Reading a minibinder's interface, swap by swap

The starting design is an 83-residue helical minibinder that lays its first and fourth helices against a ROK family protein from Clostridium sp. AM58-1XD. The structures and binding effects described here, however plausible, are computed rather than measured.

Target: MRMIGSSGLVSAYRHSYRATGQPSPTKILSCTGLSISSFSDYFKYPCRFIHDAECAAMTDLWQNPDLENSVYLSIGKHLGSTVIIGGDFHTGDSGKSGIIEHMILVPGGRPCYCGKKGCVESYCSLTALLEGRDTLDGFFMQKRAGSPEYEKRFHEFLDHLADAVHNVRMVIDIPVILGGPLSPYLEPQDFDYLASSVKSQEILPLSDKQIRQGSKLPHMISVGAALPYVREFLASI

Starting design: MSRVDILLELLELLYFILKAMGEDRLAEDTEEAIEEFMEEDLSFEDALDIVKDVMEDIVDNVSEKYREFIKYIYDRYMEAVNR

Here is the predicted structure of the unmutated complex.
């Protein structure tokens, strides 16, 4: 059985690379990671673009199939999101379903790189948390050391995140997964805080499984981009 | 990315490959290596030693049909480490 060359768009996988094949700055940077370039060179076909949140979600789904119905938030430098239904990425008719990072959270609020004001991105990304003043590790070292400033900044971040989670849950009542680069820094008390903040806004009780932690692996996006190729290769030999 | 981070990404990729192959013991050993990278402040020399030990175990114990592919992956990561 031969590997598919430049036409090796992975039709055997449950999500379509064609739906994510349109270039974007985020997709281009993420999909050219070391893991995916290793596979694309081996298979002798071009690297395909995959959305960052889908790459992160693929890593988590690979290990945990009970996430087959979830909203995945990849919280990194920029917020990425995808909706997973029946184990497939739900992209909608034009491939634009599940773009939670550009929902308006605070009308007239902070500017977003997309040109609008008040997007979830502007409040719930690591760019928003770190404010160009801190590294990710440095931020959490200060918070764990008990700095009142850092604790306040993190609770404000979590309050906005809780608002975003609440709004998503009013549209689609399935678990929300907090993944991506922020995930390793989240502690059980952060989930208690989030659950309490979301519950205070909802007309129905939130179960303890509605906000979950994603993978803590540091390179989950780069590795996740390669996993469809791993599956195809292993099926071919 | 630091050289240690490149090695850590390699271990992460190998872990998922081994799981997909049904090589549960090798995947568990690789996961232990990943945990050490995440919990320790490893020197490049120590990190490389761990990766080489993991690779020797994998090469010695996987079916021959997978060895060329696994070695290719390793060599690609070593090229990145040496840049």
């Amino acid at each position: 059985m031969r590997m598919i060359g430049s036409s090796g768009l992975v039709s055997a996988y449950r999500h379509s690379y064609r739906a994510t094949g349109q270039p974007s700055p985020t997709k281009i940077l993420s999909c050219t990671g070391l893991s995916i370039s290793s596979f694309s060179d081996y298979f002798k076909y071009p690297c395909r673009f995959i959305h960052d949140a889908e790459c992160a979600a693929m890593t988590d789904l690979w290990q945990n199939p009970d996430l087959e119905n979830s909203v995945y938030l990849s919280i990194g430098k920029h917020l990425g999101s995808t909706v997973i239904i029946g184990g497939d990425f739900h992209t909608g008719d034009s491939g634009k379903s599940g773009i939670i990072e550009h929902m308006i959270l605070v009308p007239g609020g902070r500017p977003c790189y997309c040109g609008k004001k008040g997007c979830v991105e502007s409040y719930c990304s690591l760019t928003a948390l770190l404010e160009g003043r801190d590294t990710l590790d440095g931020f959490f070292m200060q918070k764990r050391a008990g700095s009142p400033e850092y604790e306040k900044r993190f609770h404000e971040f979590l309050d906005h995140l809780a608002d975003a989670v609440h709004n998503v849950r009013m549209v689609i009542d399935i678990p929300v997964i907090l993944g991506g680069p922020l995930s390793p820094y989240l502690e059980p008390q952060d989930f208690d805080y989030l659950a309490s903040s979301v519950k205070s806004q909802e007309i129905l009780p939130l179960s303890d499984k509605q906000i979950r932690q994603g993978s803590k692996l540091p390179h989950m996006i780069s590795v996740g981009a390669a996993l469809p190729y791993v599956r195809e290769f292993l099926a071919s030999i | 990315m630091s050289r240690v981070d490149i090695l850590l990404e390699l271990l992460e990729l190998l872990y998922f490959i081994l799981k997909a192959m049904g090589e549960d013991r090798l995947a568990e050993d690789t996961e232990e290596a990943i945990e050490e990278f995440m919990e320790e402040d490893l020197s490049f020399e120590d990190a490389l030693d761990i990766v080489k030990d993991v690779m020797e175990d994998i090469v010695d114990n996987v079916s021959e049909k997978y060895r060329e592919f696994i070695k290719y992956i390793y060599d690609r990561y070593m090229e990145a480490v040496n840049r």

The binder's helix 1 runs from the target's loop at Leu217, Pro218 and His219 across a hydrophobic face that includes Trp62, Val223 and Val230. Helix 4 lies along the target's Leu34 to Tyr42 and reaches Phe233 and Ile237. Every swap is in the binder, and each variant is made from and compared with the working design, the best so far.

Glu9, on helix 1, hydrogen-bonds to the target's Ser35 and rests against His219. Does Glu9His improve binding? Prediction: no, it binds far worse. No reliable pose emerges, perhaps because a bulky ring cannot stand in for a flexible acid among these polar neighbors.

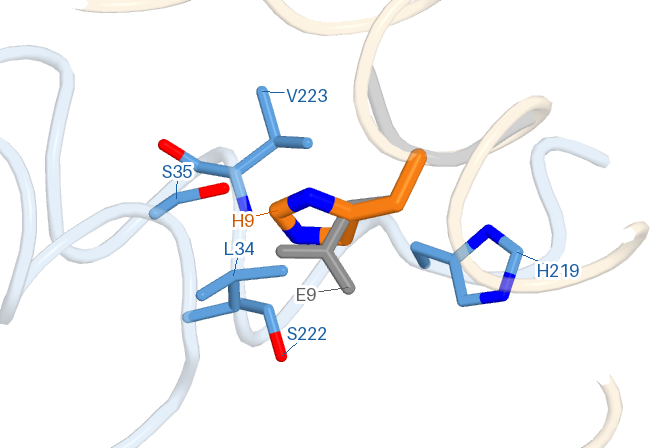
Glu9His overlaid on the earlier pose near the target's Ser35 and His219, with the old side chain gray, the new one orange and target residues blue. Dashes in these pictures mark polar contacts in a single prediction; the text follows the consensus of the predictions, so the two can differ.

Tyr72, on helix 4, lies against the target's Tyr42 and hydrogen-bonds to the Ser38 backbone. Should we expect Tyr72Val to change binding? Prediction: it leaves binding about intact. Valine gives up both partners and touches the target's Pro25 instead, suggesting that the tyrosine is dispensable. The working design stays.

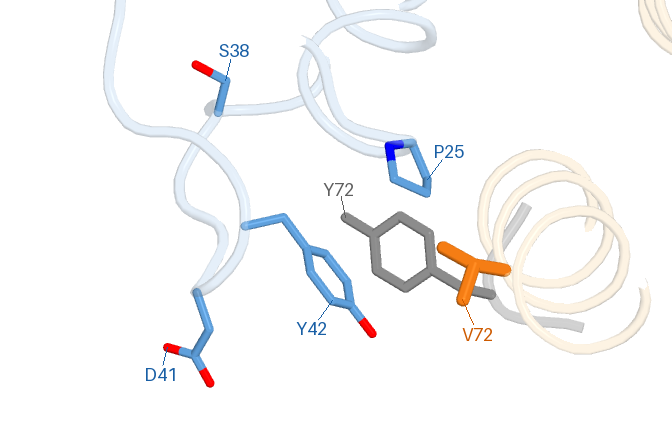
Tyr72Val with the target's Pro25, Ser38 and Tyr42.

Ala20, on helix 1, sits against the target's Trp62. How does Ala20Gly stack up against the working design? Prediction: ahead of it. Glycine only grazes the target's Trp62 and Leu234, while the binder's Glu9 gains a hydrogen bond to the target's Ser222 and Met1 leaves the target's His219. Losing the methyl may let the helix settle more comfortably. Gly20 is carried forward.

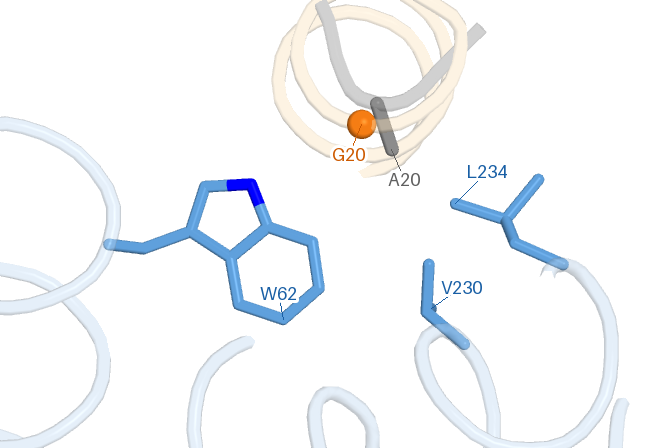
Ala20Gly with the target's Trp62 and Leu234.

Leu8 touches the target's Pro218 and His219, Met38 on helix 2 meets that same proline, and Phe69 on helix 4 nestles among the target's Phe39, Tyr42 and Phe233. Is Leu8Ile with Met38Trp and Phe69Leu better, worse or the same? Prediction: far worse. The model finds no convincing complex. Crowding at the loop or losing an aromatic ring could be responsible, but the three swaps cannot be separated.

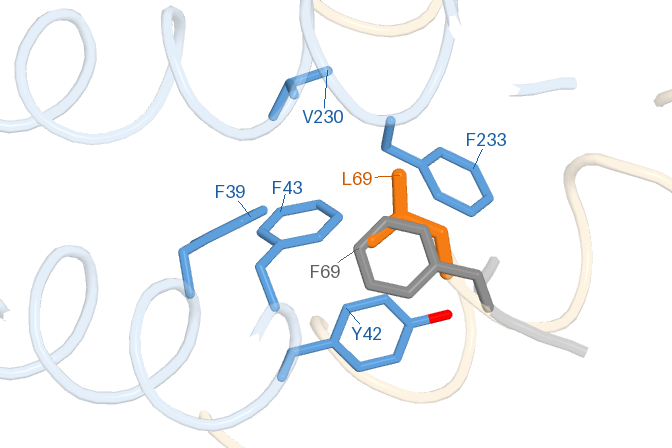
Phe69Leu with the target's Phe39, Tyr42 and Phe233.

Glu12 lies along the target's Leu217 to His219, hydrogen-bonding to the histidine's side chain and backbone. Tyr72 touches the target's Ser38 and Tyr42, and Ile73 its Phe39. Do Glu12Phe, Tyr72Phe and Ile73Leu together strengthen binding? Prediction: no, binding falls sharply. The pose becomes uncertain. Phenylalanine cannot make the glutamate's hydrogen bonds, which makes that swap a suspect, though it is not isolated here.

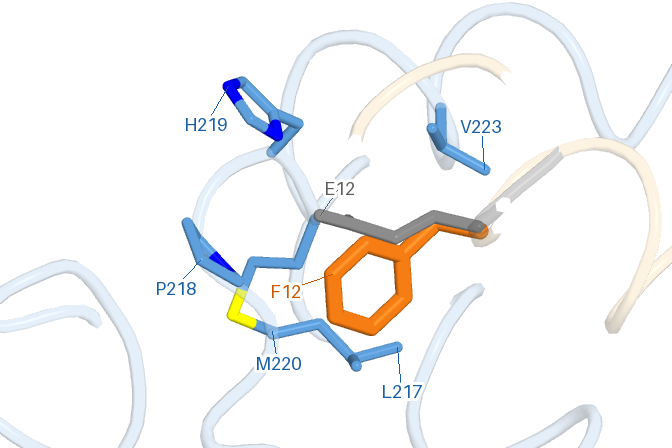
Glu12Phe overlaid on the earlier pose beside the target's Leu217, Pro218 and His219.

Ile17, on helix 1, contacts the target's Val230. Will Ile17Thr leave binding intact or change it? Prediction: change it, for the better. Threonine keeps the contact, the binder's Leu13 reaches the target's Ala226, and Phe69 reaches the target's Val230. A smaller side chain may let its neighbors close in, although the binder's Arg76 loses a salt bridge to the target's Asp41 and Tyr77 leaves the target's Leu34. Thr17 joins the working design.

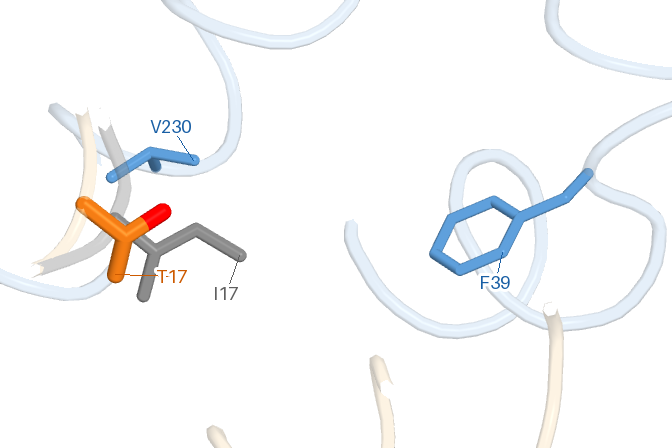
Ile17Thr with the target's Phe39 and Val230.

Glu12 still holds the target's loop through its hydrogen bonds to His219. How does Glu12Met compare? Prediction: far behind. There is no dependable pose. Methionine has similar reach but no carboxylate, so filling the space is apparently not enough.

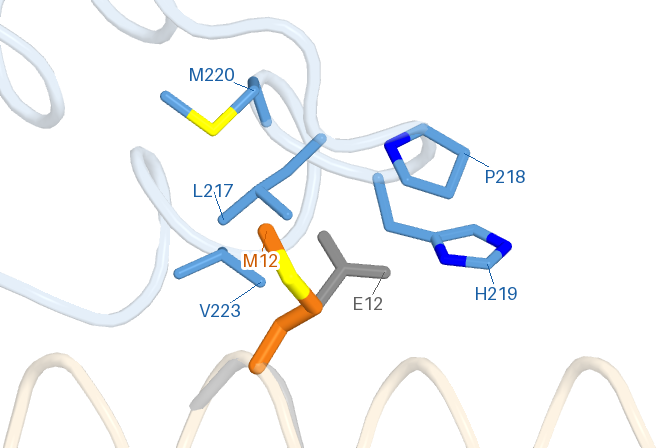
Glu12Met overlaid on the earlier pose at the target's Leu217, Pro218 and His219.

On helix 1, Leu13 meets the target's Phe39 and Ala226, Lys19 brushes its Trp62, and Gly20 brushes Trp62 and Leu234. Is Leu13Phe with Lys19Leu and Gly20Val better, worse or the same? Prediction: much worse. The pose shifts: Phe13 finds the target's Ile28, Thr32, Val223 and Val230, while Leu19 and Val20 press on its Trp62. The binder's Phe16 loses a backbone hydrogen bond to that tryptophan. The combined bulk may unseat the helix, and new contacts need not mean a better fit.

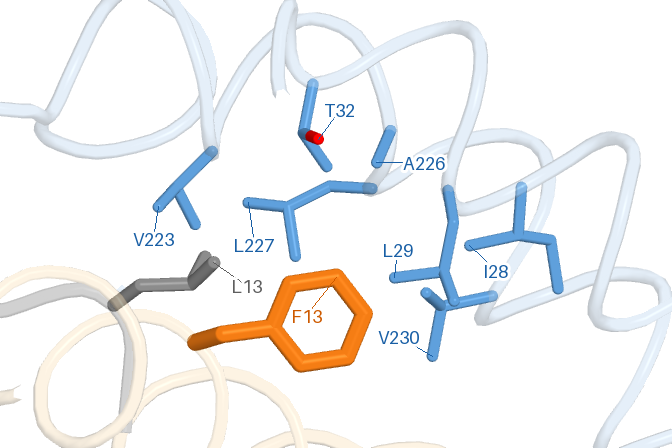
Leu13Phe with the target's Ile28, Thr32, Val223 and Val230.

Tyr66, on helix 4, covers the target's Phe233, Leu234 and Ile237. Does Tyr66His help binding? Prediction: no, it binds worse. Histidine retains only Ile237, probably because its smaller, more polar ring covers this greasy patch less well.

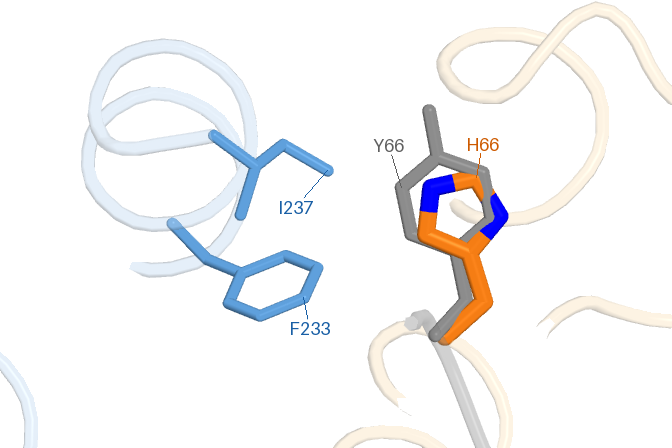
Tyr66His near the target's Phe233 and Ile237, with the old binder overlaid on the new pose.

Met21, on helix 1, touches the target's Leu234. Should we expect Met21Phe to alter binding? Prediction: it stays about the same. The ring keeps Leu234 and adds the target's Phe233, so this patch seems to accept either hydrophobic side chain. Met21 stays for now.

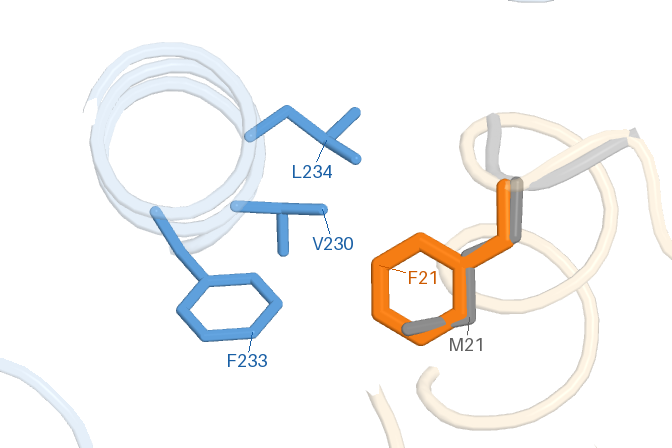
Met21Phe with the target's Phe233 and Leu234.

Phe69 now rests on the target's Val230 and Phe233. Where does Phe69Asp stand against the working design? Prediction: far behind. No trustworthy pose is found. Removing a large hydrophobic ring and placing a charge against a nonpolar surface are both likely to be costly.

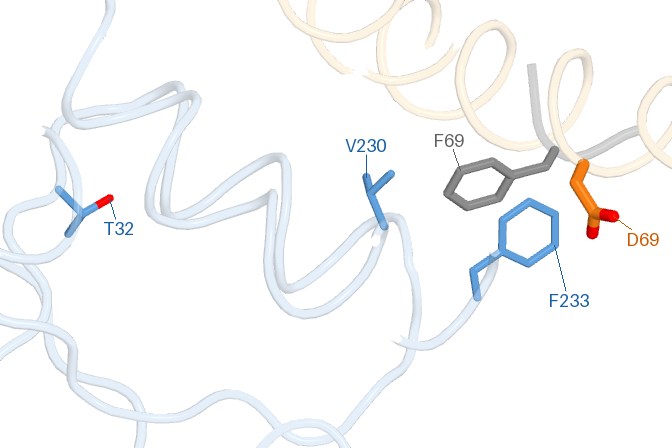
Phe69Asp with the target's Val230 and Phe233.

Leu8 contacts the target's Pro218 and His219, while on helix 4 Lys65 touches the target's Ile237 and Ile73 its Phe39. Is Leu8Val with Lys65Val and Ile73Leu better, worse or the same? Prediction: far worse. Val8 keeps only His219, Val65 keeps Ile237, and Leu73 leaves Phe39 to skim the target's Leu34. The binder's Glu12 also loses a hydrogen bond to the target's His219. A looser hold on the loop may contribute, but no single swap can be blamed.

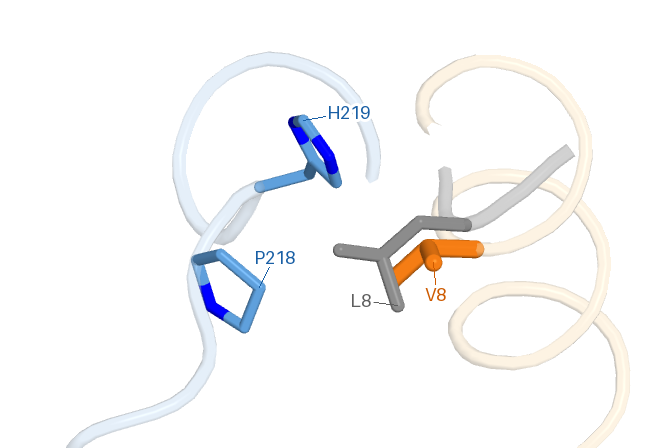
Leu8Val with the target's Pro218 and His219.

Tyr77, on helix 4, began against the target's Leu34 and Ser35 but has no consistent contact in the working design. Does Tyr77Leu improve binding? Prediction: no, it binds far worse. Leucine hardly reaches Leu34, and the pose shifts, pulling the binder's Leu13, Tyr66 and Phe69 off the target's Ala226, Phe233 and Val230, respectively. The tyrosine's own contacts do not explain this; it may help hold the binder in position.

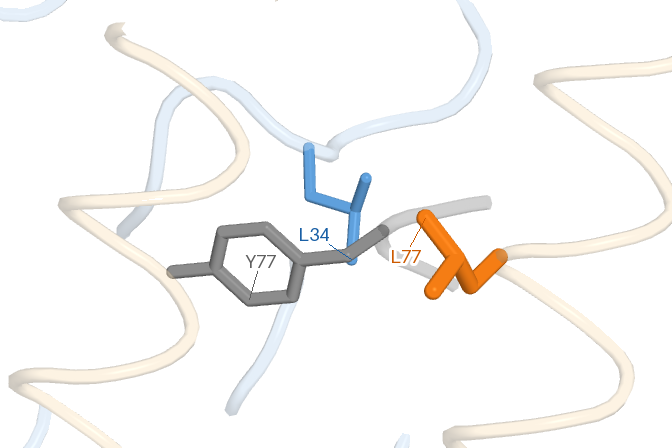
Tyr77Leu near the target's Leu34, with the old binder overlaid on the new pose.

Glu12 spans the target's Leu217, Pro218 and His219, bonding to the histidine's backbone and side chain. Will Glu12Asp preserve binding or change it? Prediction: change it, much for the worse. Aspartate keeps Pro218 and the bond to the histidine ring, but loses Leu217 and the backbone bond. Taken with the methionine result, this suggests the site needs both glutamate's acid and its length.

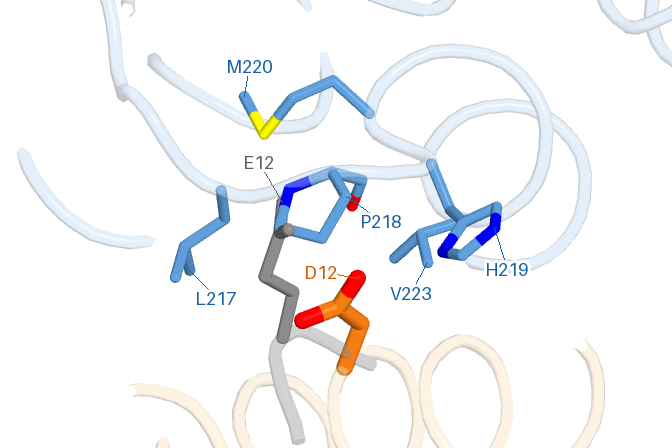
Glu12Asp with the target's Leu217, Pro218 and His219.

Phe16, on helix 1, sits among the target's Thr59, Trp62, Gln63, Leu217, Met220 and Val223. Met21 touches the target's Leu234, and Asn82, on helix 4, has no lasting contact. How does Phe16Leu with Met21Phe and Asn82Asp stack up? Prediction: far ahead.

Leu16 keeps the backbone hydrogen bond to the target's Trp62, gives up Thr59 and Met220, and gains Leu227. Phe21 adds the target's Phe233, Asp82 stays clear of the interface, and the binder's Ile34 now meets the target's Leu217. Leucine may fit the pocket more easily, and Met21Phe alone was level earlier, but the gain can only be credited to the combination. All three swaps are carried forward.

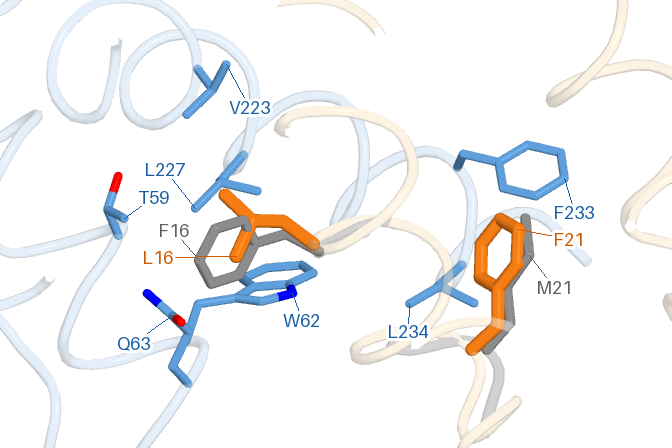
Phe16Leu and Met21Phe with the target's Trp62, Leu227, Phe233 and Leu234.

Thr17 now makes only glancing contact with the target's Val230. Is Thr17Ser better, worse or the same? Prediction: about the same. Serine grazes Val230 too, and although a few contacts elsewhere on helix 1 fade, the methyl seems to matter little. Thr17 remains.

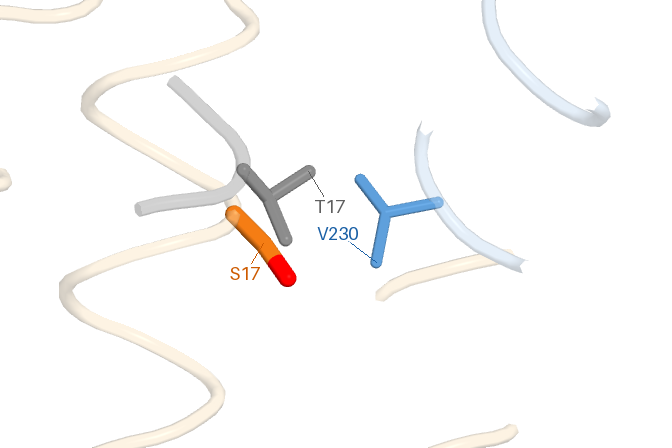
Thr17Ser with the target's Val230.

Glu9 at this stage simply leans on the target's His219. Does Glu9Lys make the binder bind better? Prediction: no, far worse. As with histidine, no convincing pose forms. Both swaps remove a negative charge, which may matter more than the modest contact suggests.

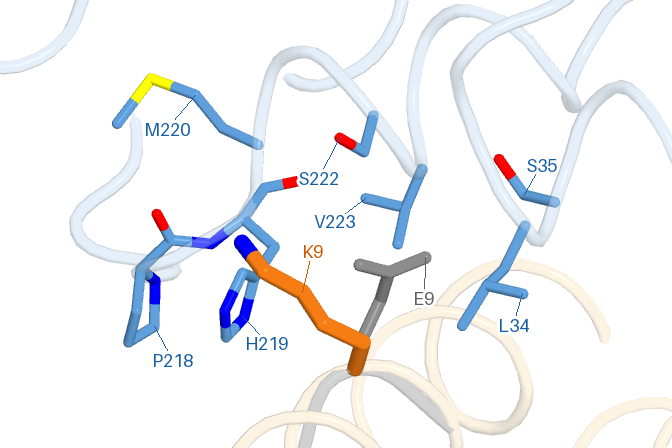
Glu9Lys overlaid on the earlier pose near the target's Ser35, His219 and Ser222.

Arg76, on helix 4, touches the target's Ser38 and again forms a salt bridge with Asp41. Should we expect Arg76Lys to change binding? Prediction: it leaves binding about intact. Lysine keeps the Ser38 contact and the salt bridge, so either positive side chain appears to serve. Arg76 is retained.

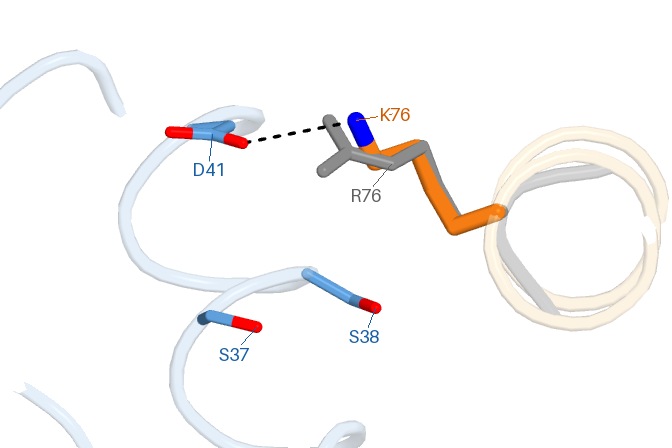
Arg76Lys with the target's Ser38 and Asp41.

The best design overall carries Phe16Leu, Ile17Thr, Ala20Gly, Met21Phe and Asn82Asp. It is predicted to bind far better than the starting design, with a confidently modelled interface.

Final design: MSRVDILLELLELLYLTLKGFGEDRLAEDTEEAIEEFMEEDLSFEDALDIVKDVMEDIVDNVSEKYREFIKYIYDRYMEAVDR

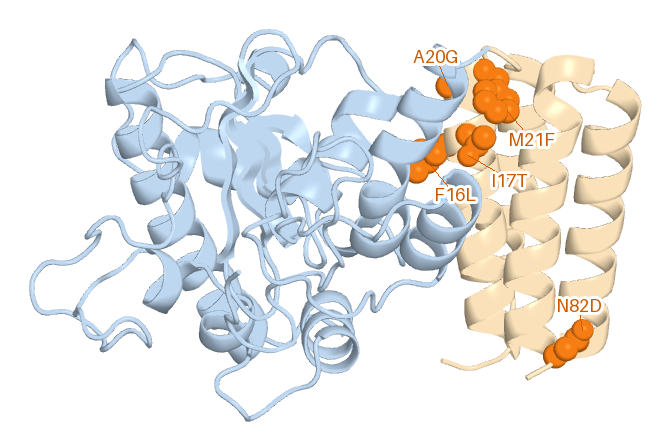
The final complex, with the target pale blue, the binder pale orange and the side chains that differ from the start as orange spheres.

What does this target want? At its His219 loop, the predictions favor glutamate at binder positions 9 and 12, with full length at 12 to reach the histidine's backbone. Across the target's Trp62, Val223 and Val230, they favor a modestly sized helix face: leucine at binder positions 13 and 16, both supported only by combined swaps, threonine or serine at 17, and glycine at 20.

The target's patch around Phe39, Phe233 and Ile237 is predicted to prefer large hydrophobic rings, supplied by the binder's Phe69 and Tyr66, with methionine or phenylalanine acceptable at 21. The binder's Tyr77 is worth keeping beside the target's Leu34 and Ser35. There is more freedom at binder position 72, which tolerates valine, and at 76, which takes arginine or lysine. The predictions argue against removing either key glutamate, putting a charge at 69, shrinking the tyrosines at 66 or 77, or bulking up several positions along helix 1 at once.